The target was a Peptidase S24/S26A/S26B/S26C domain-containing protein from Enterobacterales.

Target sequence: MDISYSCGPGSNNKDYPDIIRSISLEPDYARRVFGGRSNNVIRAINANGDSMKGTIDPEDLVFIDISVKYFDGDGVYAFTYGSTSHIKRLQMVKNTLTVISDNPAYANWSIEKEDEDQMHINGKVIINWPMRLVRFA

Starting minibinder: GSTMILEVLGKKVKVVRKGNIYEVEVEVDEKDKEEFIIEFVIKFKGELPDVEVEKVELKYEDNTLYIRIKVK

The two are predicted to dock like this:
């Protein structure tokens, strides 16, 4: 299990924790569940925040393909921008990479060419598993 | 309802379906809980790829993990 700790001091806008968990399962399960991907490129994270509510809810278990390091088409990505961590929909619109929160309470924003060095794509979301810790009645 | 068995972290885990709800009750040490949940989710999805999960509820008490999965 890979454990890393990195954070910007004072950031409250993190969509996932700094710790990204590797998966140590038999390759057959990984291929069936992750669309032919091997488990060594898959990581599991628990989502924080509600900016993707309706698509990825808080505390959901999210599986990402960390071999995706650059934008490779519209989709949901895990990335850092400056000191903040994000899970958002990315869309290319007229040569501008647009960051979309699927929760409409949040504003969309864009990454211009001159700001691209602040962005680091950590992976592309392939599976979201709805998870909620509750007390049973 | 129906029953299936998954092997998760070397444990045989009984998964019981009652209507649109799958239920699991299994002893898991607290130190293994997170790894157990991840492997369970992957194996559940692998064995039931066409099932659409609506909600998953977890409870952990007295070294026992309870999972309830509502499906469409």
């Amino acid at each position: 299990m890979d454990i890393s700790y990195s954070c910007g001091p004072g950031s409250n806008n993190k969509d996932y924790p700094d710790i990204i968990r590797s998966i140590s399962l038999e390759p057959d399960y990984a291929r069936r569940v992750f669309g032919g991907r091997s488990n060594n490129v898959i990581r599991a994270i628990n989502a924080n925040g509600d900016s993707m509510k309706g698509t990825i809810d808080p505390e959901d278990l999210v599986f990402i393909d960390i071999s995706v390091k650059y934008f490779d088409g519209d989709g949901v990505y895990a990335f850092t921008y400056g000191s903040t961590s994000h899970i958002k929909r990315l869309q290319m619109v007229k040569n501008t990479l647009t960051v979309i929160s699927d929760n409409p309470a949040y504003a969309n924003w864009s990454i211009e060419k001159e700001d691209e060095d602040q962005m680091h794509i950590n992976g592309k979301v392939i599976i979201n598993w709805p998870m909620r810790l509750v007390r049973f009645a | 309802g129906s029953t299936m068995i998954l092997e998760v972290l070397g444990k045989k885990v009984k998964v019981v379906r009652k209507g649109n709800i799958y239920e699991v009750e299994v002893e898991v040490d607290e130190k293994d809980k997170e790894e157990f949940i991840i492997e369970f989710v992957i194996k559940f999805k692998g064995e039931l790829p066409d099932v659409e999960v609506e909600k998953v509820e977890l409870k952990y008490e007295d070294n026992t993990l309870y999972i309830r999965i509502k499906v469409k």

All structures and binding effects described here were predicted by computation, and none was measured.

## Design 1: Ile42 to Val

Changing Ile42 to Val in the binder's first helix left predicted binding about the same, so the starting sequence remained the parent, the best design so far and the basis for the next. Isoleucine lay among the target's Ile23, Leu25, Phe34 and Phe63. Valine, one carbon smaller, lost Ile23 but reached target Val33, an exchange of hydrophobic contacts that may have balanced out.

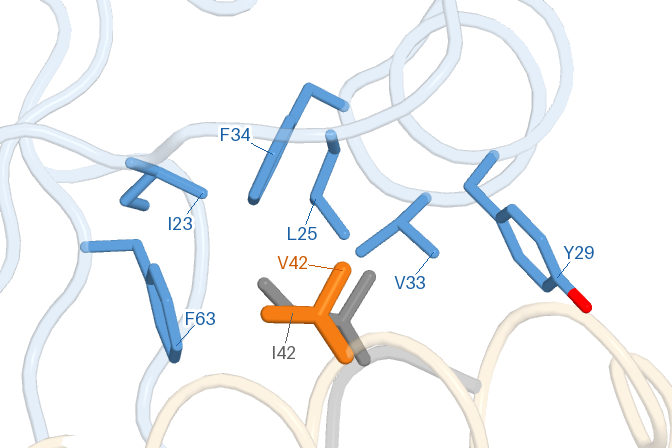
Ile42 to Val, with the old side chain in gray, the new one in orange, and target residues including Ile23, Leu25, Val33, Phe34 and Phe63 in blue. Here and below, any dashes link polar atoms that lie close in one sampled model; a bond that most other predictions lack is treated as absent in the text.

## Design 2: Val41 to Ile

Val41 to Ile, in the same helix, was predicted to destabilize the complex and was dropped. Valine had nestled against the target's Leu61, Phe63 and Trp129. The variant could not be placed reliably on the target, so crowding by the extra carbon is only a possible explanation.

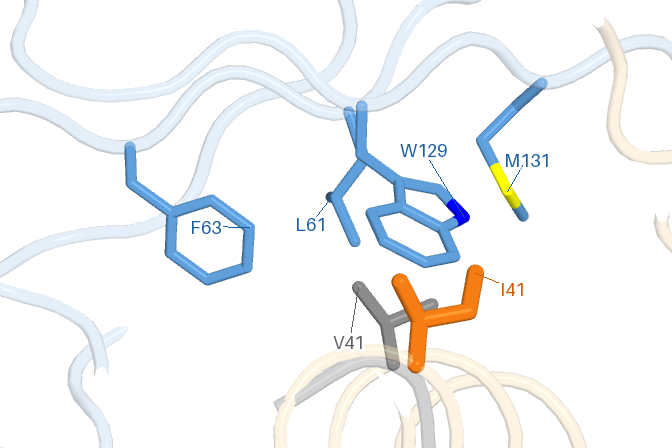
Val41 to Ile, overlaid on the parent's pose, with target Leu61, Phe63, Trp129 and Met131.

## Design 3: Gly46 to Asp

The predicted effect of Gly46 to Asp was negative, and the parent stood. This helical glycine had made a backbone hydrogen bond to target Arg32. An aspartate might in principle pair with that arginine, but the variant's modelled position was too uncertain to show such a pairing or to explain the loss.

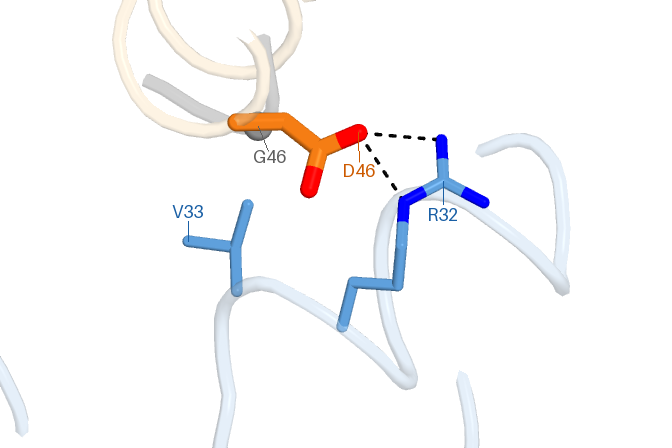
Gly46 to Asp beside target Arg32 and Val33.

## Design 4: Tyr66 to Arg

Tyr66 to Arg, on the binder's fifth strand, was computed to be neutral and was not kept. The tyrosine had rested against target Phe136, whereas arginine found no lasting partner. Losing this aromatic contact at no evident cost suggested that it contributed little.

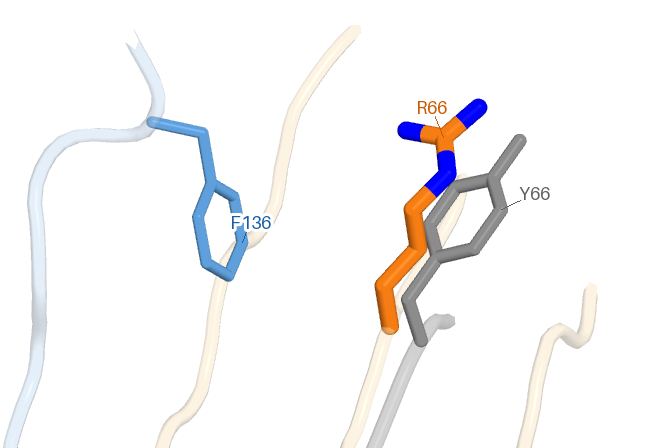
Tyr66 to Arg near target Phe136.

## Design 5: Phe44 to Ile

With Phe44 to Ile, the binder was predicted to bind more weakly, so phenylalanine stayed. Its ring had reached from the helix to target Trp129. A flat aromatic group may suit tryptophan better than a branched aliphatic one, although the variant gave no dependable structure to confirm this.

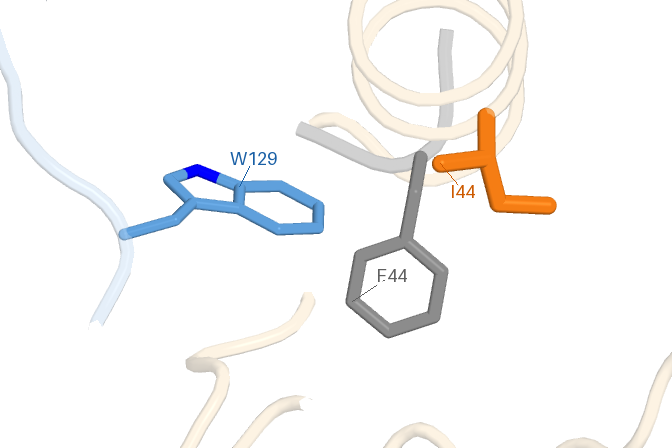
Phe44 to Ile next to target Trp129.

## Design 6: Lys43 to Met

Lys43 to Met made no appreciable difference to predicted binding, and the parent was retained. The lysine, on the helix, had leaned on target Tyr29. Methionine resembles the nonpolar stem of lysine and might do likewise, but its contacts remained unknown because the binder's placement was uncertain.

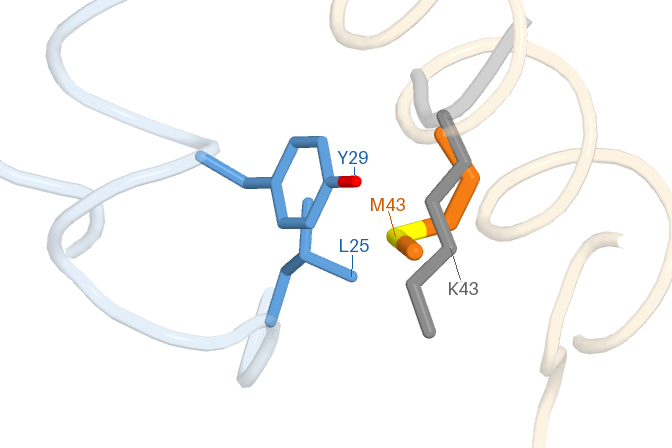
Lys43 to Met with target Leu25 and Tyr29.

## Design 7: Val53 to Glu

Val53 to Glu made the design less likely to bind, by the model, and was discarded. From a binder loop, valine had touched the target's Trp129 and Pro130. No trustworthy arrangement emerged for the variant, but a carboxylate would plausibly be costly to strip of water against such nonpolar rings.

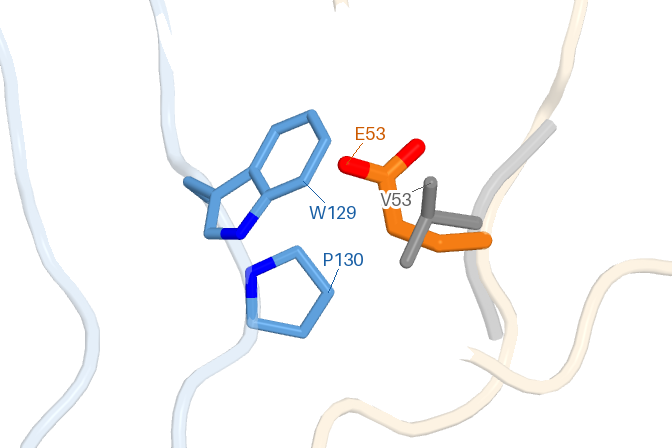
Val53 to Glu, superimposed on the parent's pose, with target Trp129 and Pro130.

## Design 8: Tyr66 to Phe

The design carrying Tyr66 to Phe was predicted to bind about as tightly as the parent and did not replace it. The ring still met target Phe136, so the tyrosine hydroxyl appeared dispensable. Elsewhere, binder Lys55 came near the similarly charged target Arg32, with no apparent net penalty.

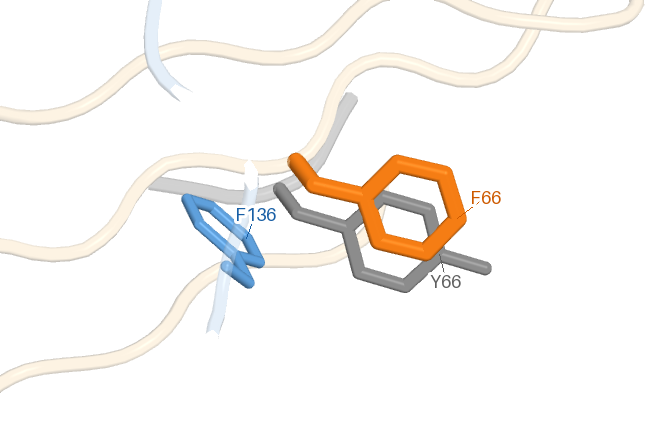
Tyr66 to Phe beside target Phe136.

## Design 9: Gly46 to Ala

Gly46 to Ala was computed to be favorable, and this design became the parent. Alanine preserved the backbone hydrogen bond to target Arg32 and added a contact with target Tyr29. Binder Lys43 also gained a salt bridge to target Glu26, and binder Leu58 reached target Leu133. On the other hand, binder Val41 lost touch with target Leu61, and binder Lys55 approached the positive charge of target Arg132.

Alanine generally favors a helix more than glycine or aspartate does, and its methyl group offers a little nonpolar surface. Either property could explain why it helped where aspartate had hurt.

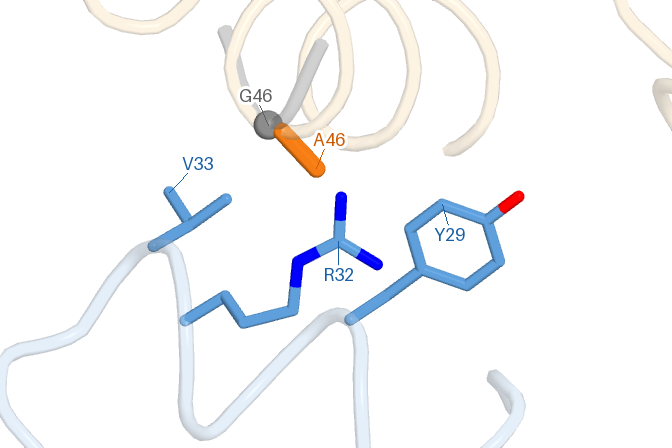
Gly46 to Ala with target Tyr29, Arg32 and Val33.

## Design 10: Glu61 to Val

Glu61 to Val, on the binder's fourth strand, was predicted to destabilize the complex severely and was rejected. The glutamate had no persistent contact with the target, and the variant could not be positioned with confidence. The contacts therefore did not explain the loss; an effect on the binder's own fold or charge is possible.

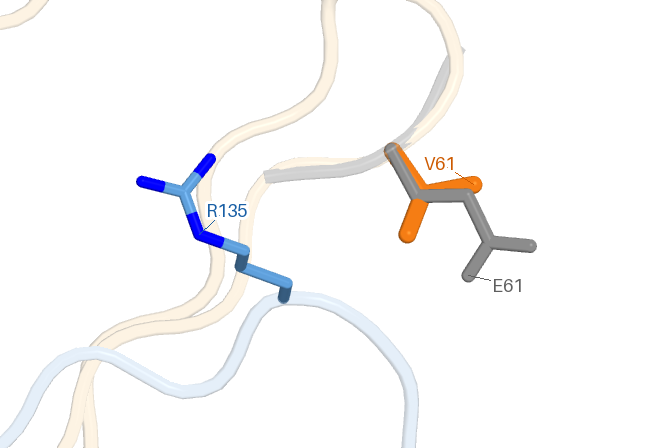
Glu61 to Val, laid over the parent's pose, with target Arg135.

## Design 11: Val56 to Ser

After Val56 to Ser, also on the fourth strand, the binder was predicted to bind far more tightly, and the substitution joined Ala46 in a new parent. Valine had lain against the target's Trp129 and Met131, while its backbone hydrogen-bonded to those of target Pro130 and Arg132. Serine gave up Met131 but kept the backbone pairing and the contact with Trp129, and it added hydrogen bonds to Trp129 and to the backbone of Pro130.

The small hydroxyl side chain probably satisfied polar groups that valine could not, but wider adjustments may have contributed. Binder Val41 regained target Leu61, while binder Lys45 and Ile69 reached target Ile127 and Trp129, respectively. Binder Lys55 no longer sat close to target Arg132, and binder Leu58 parted from target Leu133.

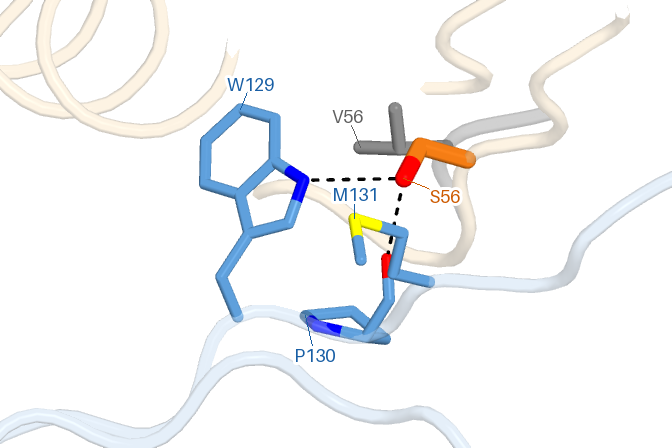
Val56 to Ser with target Trp129, Pro130 and Met131.

## Design 12: Lys45 to Met

The predicted effect of Lys45 to Met was negligible, and lysine was kept. Both side chains extended from the helix to the target's Val33, Ile127 and Trp129, suggesting that nonpolar length mattered more here than charge. Binder Ile38 lost its contact with target Phe63, perhaps offset by binder Glu39 no longer lying near the like-charged target Glu26.

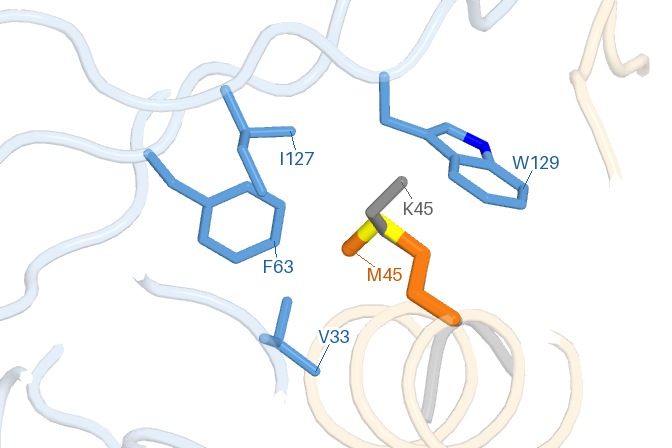
Lys45 to Met among target Val33, Phe63, Ile127 and Trp129.

## Design 13: Glu34 to Met

Glu34 to Met left the design about as likely to bind, by the model, and was not carried forward. The glutamate, on the helix, had formed a salt bridge with target Arg21, whereas methionine only grazed target Asn46 and Met131. The bridge may have been worth little, as is common when water competes for both charges.

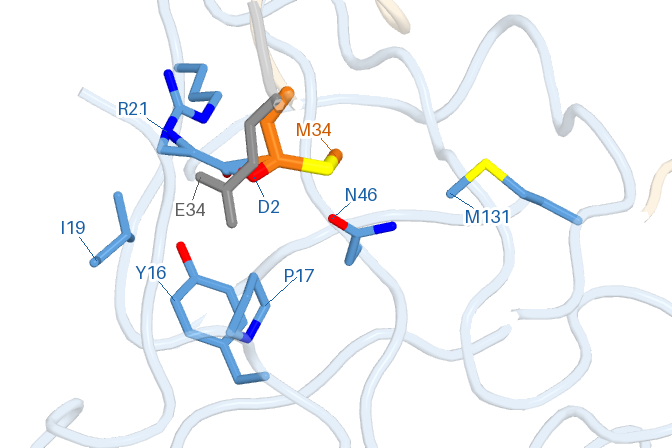
Glu34 to Met, with target residues including Arg21, Asn46 and Met131.

## Design 14: Leu58 to Tyr

Leu58 to Tyr, on the fourth strand, was computed to be unfavorable and was set aside. Like leucine, tyrosine touched target Met131 and made backbone hydrogen bonds with target Arg132 and Val134. It even added packing against target Arg132 and Leu133, so the contacts offered no clear cause, though the bulky, polar-tipped ring may have fitted poorly.

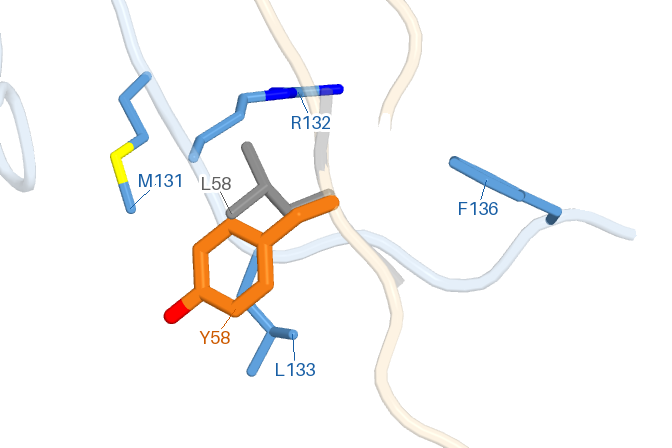
Leu58 to Tyr with target Met131, Arg132, Leu133 and Phe136.

## Design 15: Val41 to Phe

Weaker binding was predicted for Val41 to Phe, so valine remained. The ring kept the target's Leu61 and Trp129 but exchanged Phe63 for Met131. Contacts shifted along the helix: binder Glu35 and Ile38 picked up target Ile23, and Ile38 traded target Arg21 for Tyr5, while binder Ile42 lost target Ile23 and binder Lys45 lost target Ile127. Since isoleucine had also been unfavorable, this site seemed to have little room beyond valine.

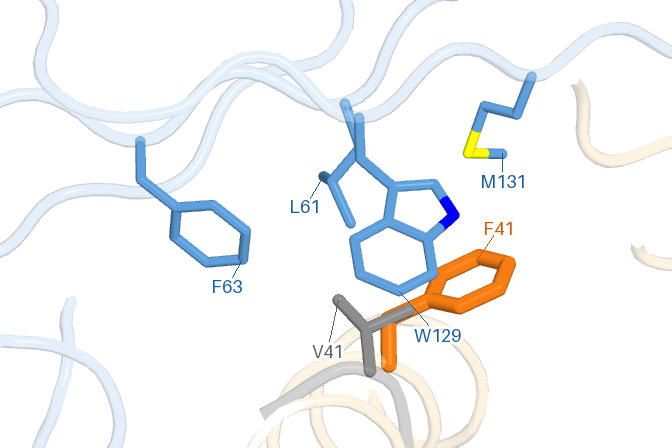
Val41 to Phe among target Leu61, Phe63, Trp129 and Met131.

## Design 16: Leu58 to Val

Leu58 to Val was predicted neither to stabilize nor to destabilize the complex, and the parent was unchanged. Valine maintained the contact with target Met131 and the backbone bonds to target Arg132 and Val134, and it also met target Leu133. Set beside the tyrosine result, this suggested a preference for modest aliphatic side chains.

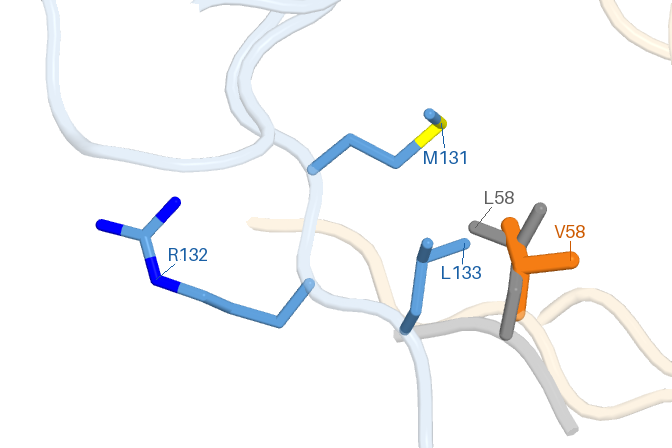
Leu58 to Val with target Met131, Arg132 and Leu133.

## What the target wants from a binder

The best design combined Gly46 to Ala with Val56 to Ser. It had a confidently modelled interface and was predicted to bind far more tightly than the start.

Final sequence: GSTMILEVLGKKVKVVRKGNIYEVEVEVDEKDKEEFIIEFVIKFKAELPDVEVEKSELKYEDNTLYIRIKVK

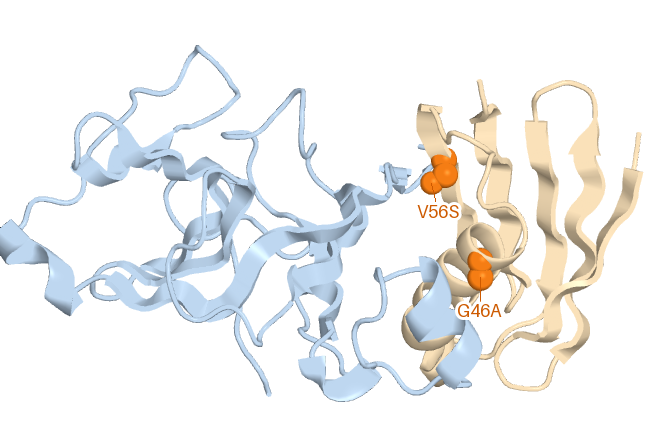
The final complex, with the target in pale blue, the binder in pale orange, and the substituted Ala46 and Ser56 side chains as orange spheres.

The predictions favored a binder helix that laid Ile38, Val41 and Ile42 across the target's hydrophobic patch around Leu25, Phe34, Leu61 and Phe63. Valine was preferred to larger residues at binder position 41, isoleucine or valine served at 42, and alanine did best of those tried at 46.

Target Trp129 was a hub, contacted by the binder's Val41, Phe44, Lys45, Val53, Ser56 and Ile69. Here the predictions favored an aromatic ring at 44, a long nonpolar stem at 45, a nonpolar residue at 53 and, above all, a small hydrogen-bonding side chain at 56. Binder positions 56 and 58 also paired backbone to backbone with the target's Pro130 to Val134 stretch, with leucine or valine suiting 58.

Binder positions 34, 43 and 66 tolerated the substitutions tried. The predictions argued against extra bulk at 41 or 58, acidic residues at 46 or 53, isoleucine in place of the ring at 44, and valine in place of Glu61, even though that glutamate had no steady partner on the target.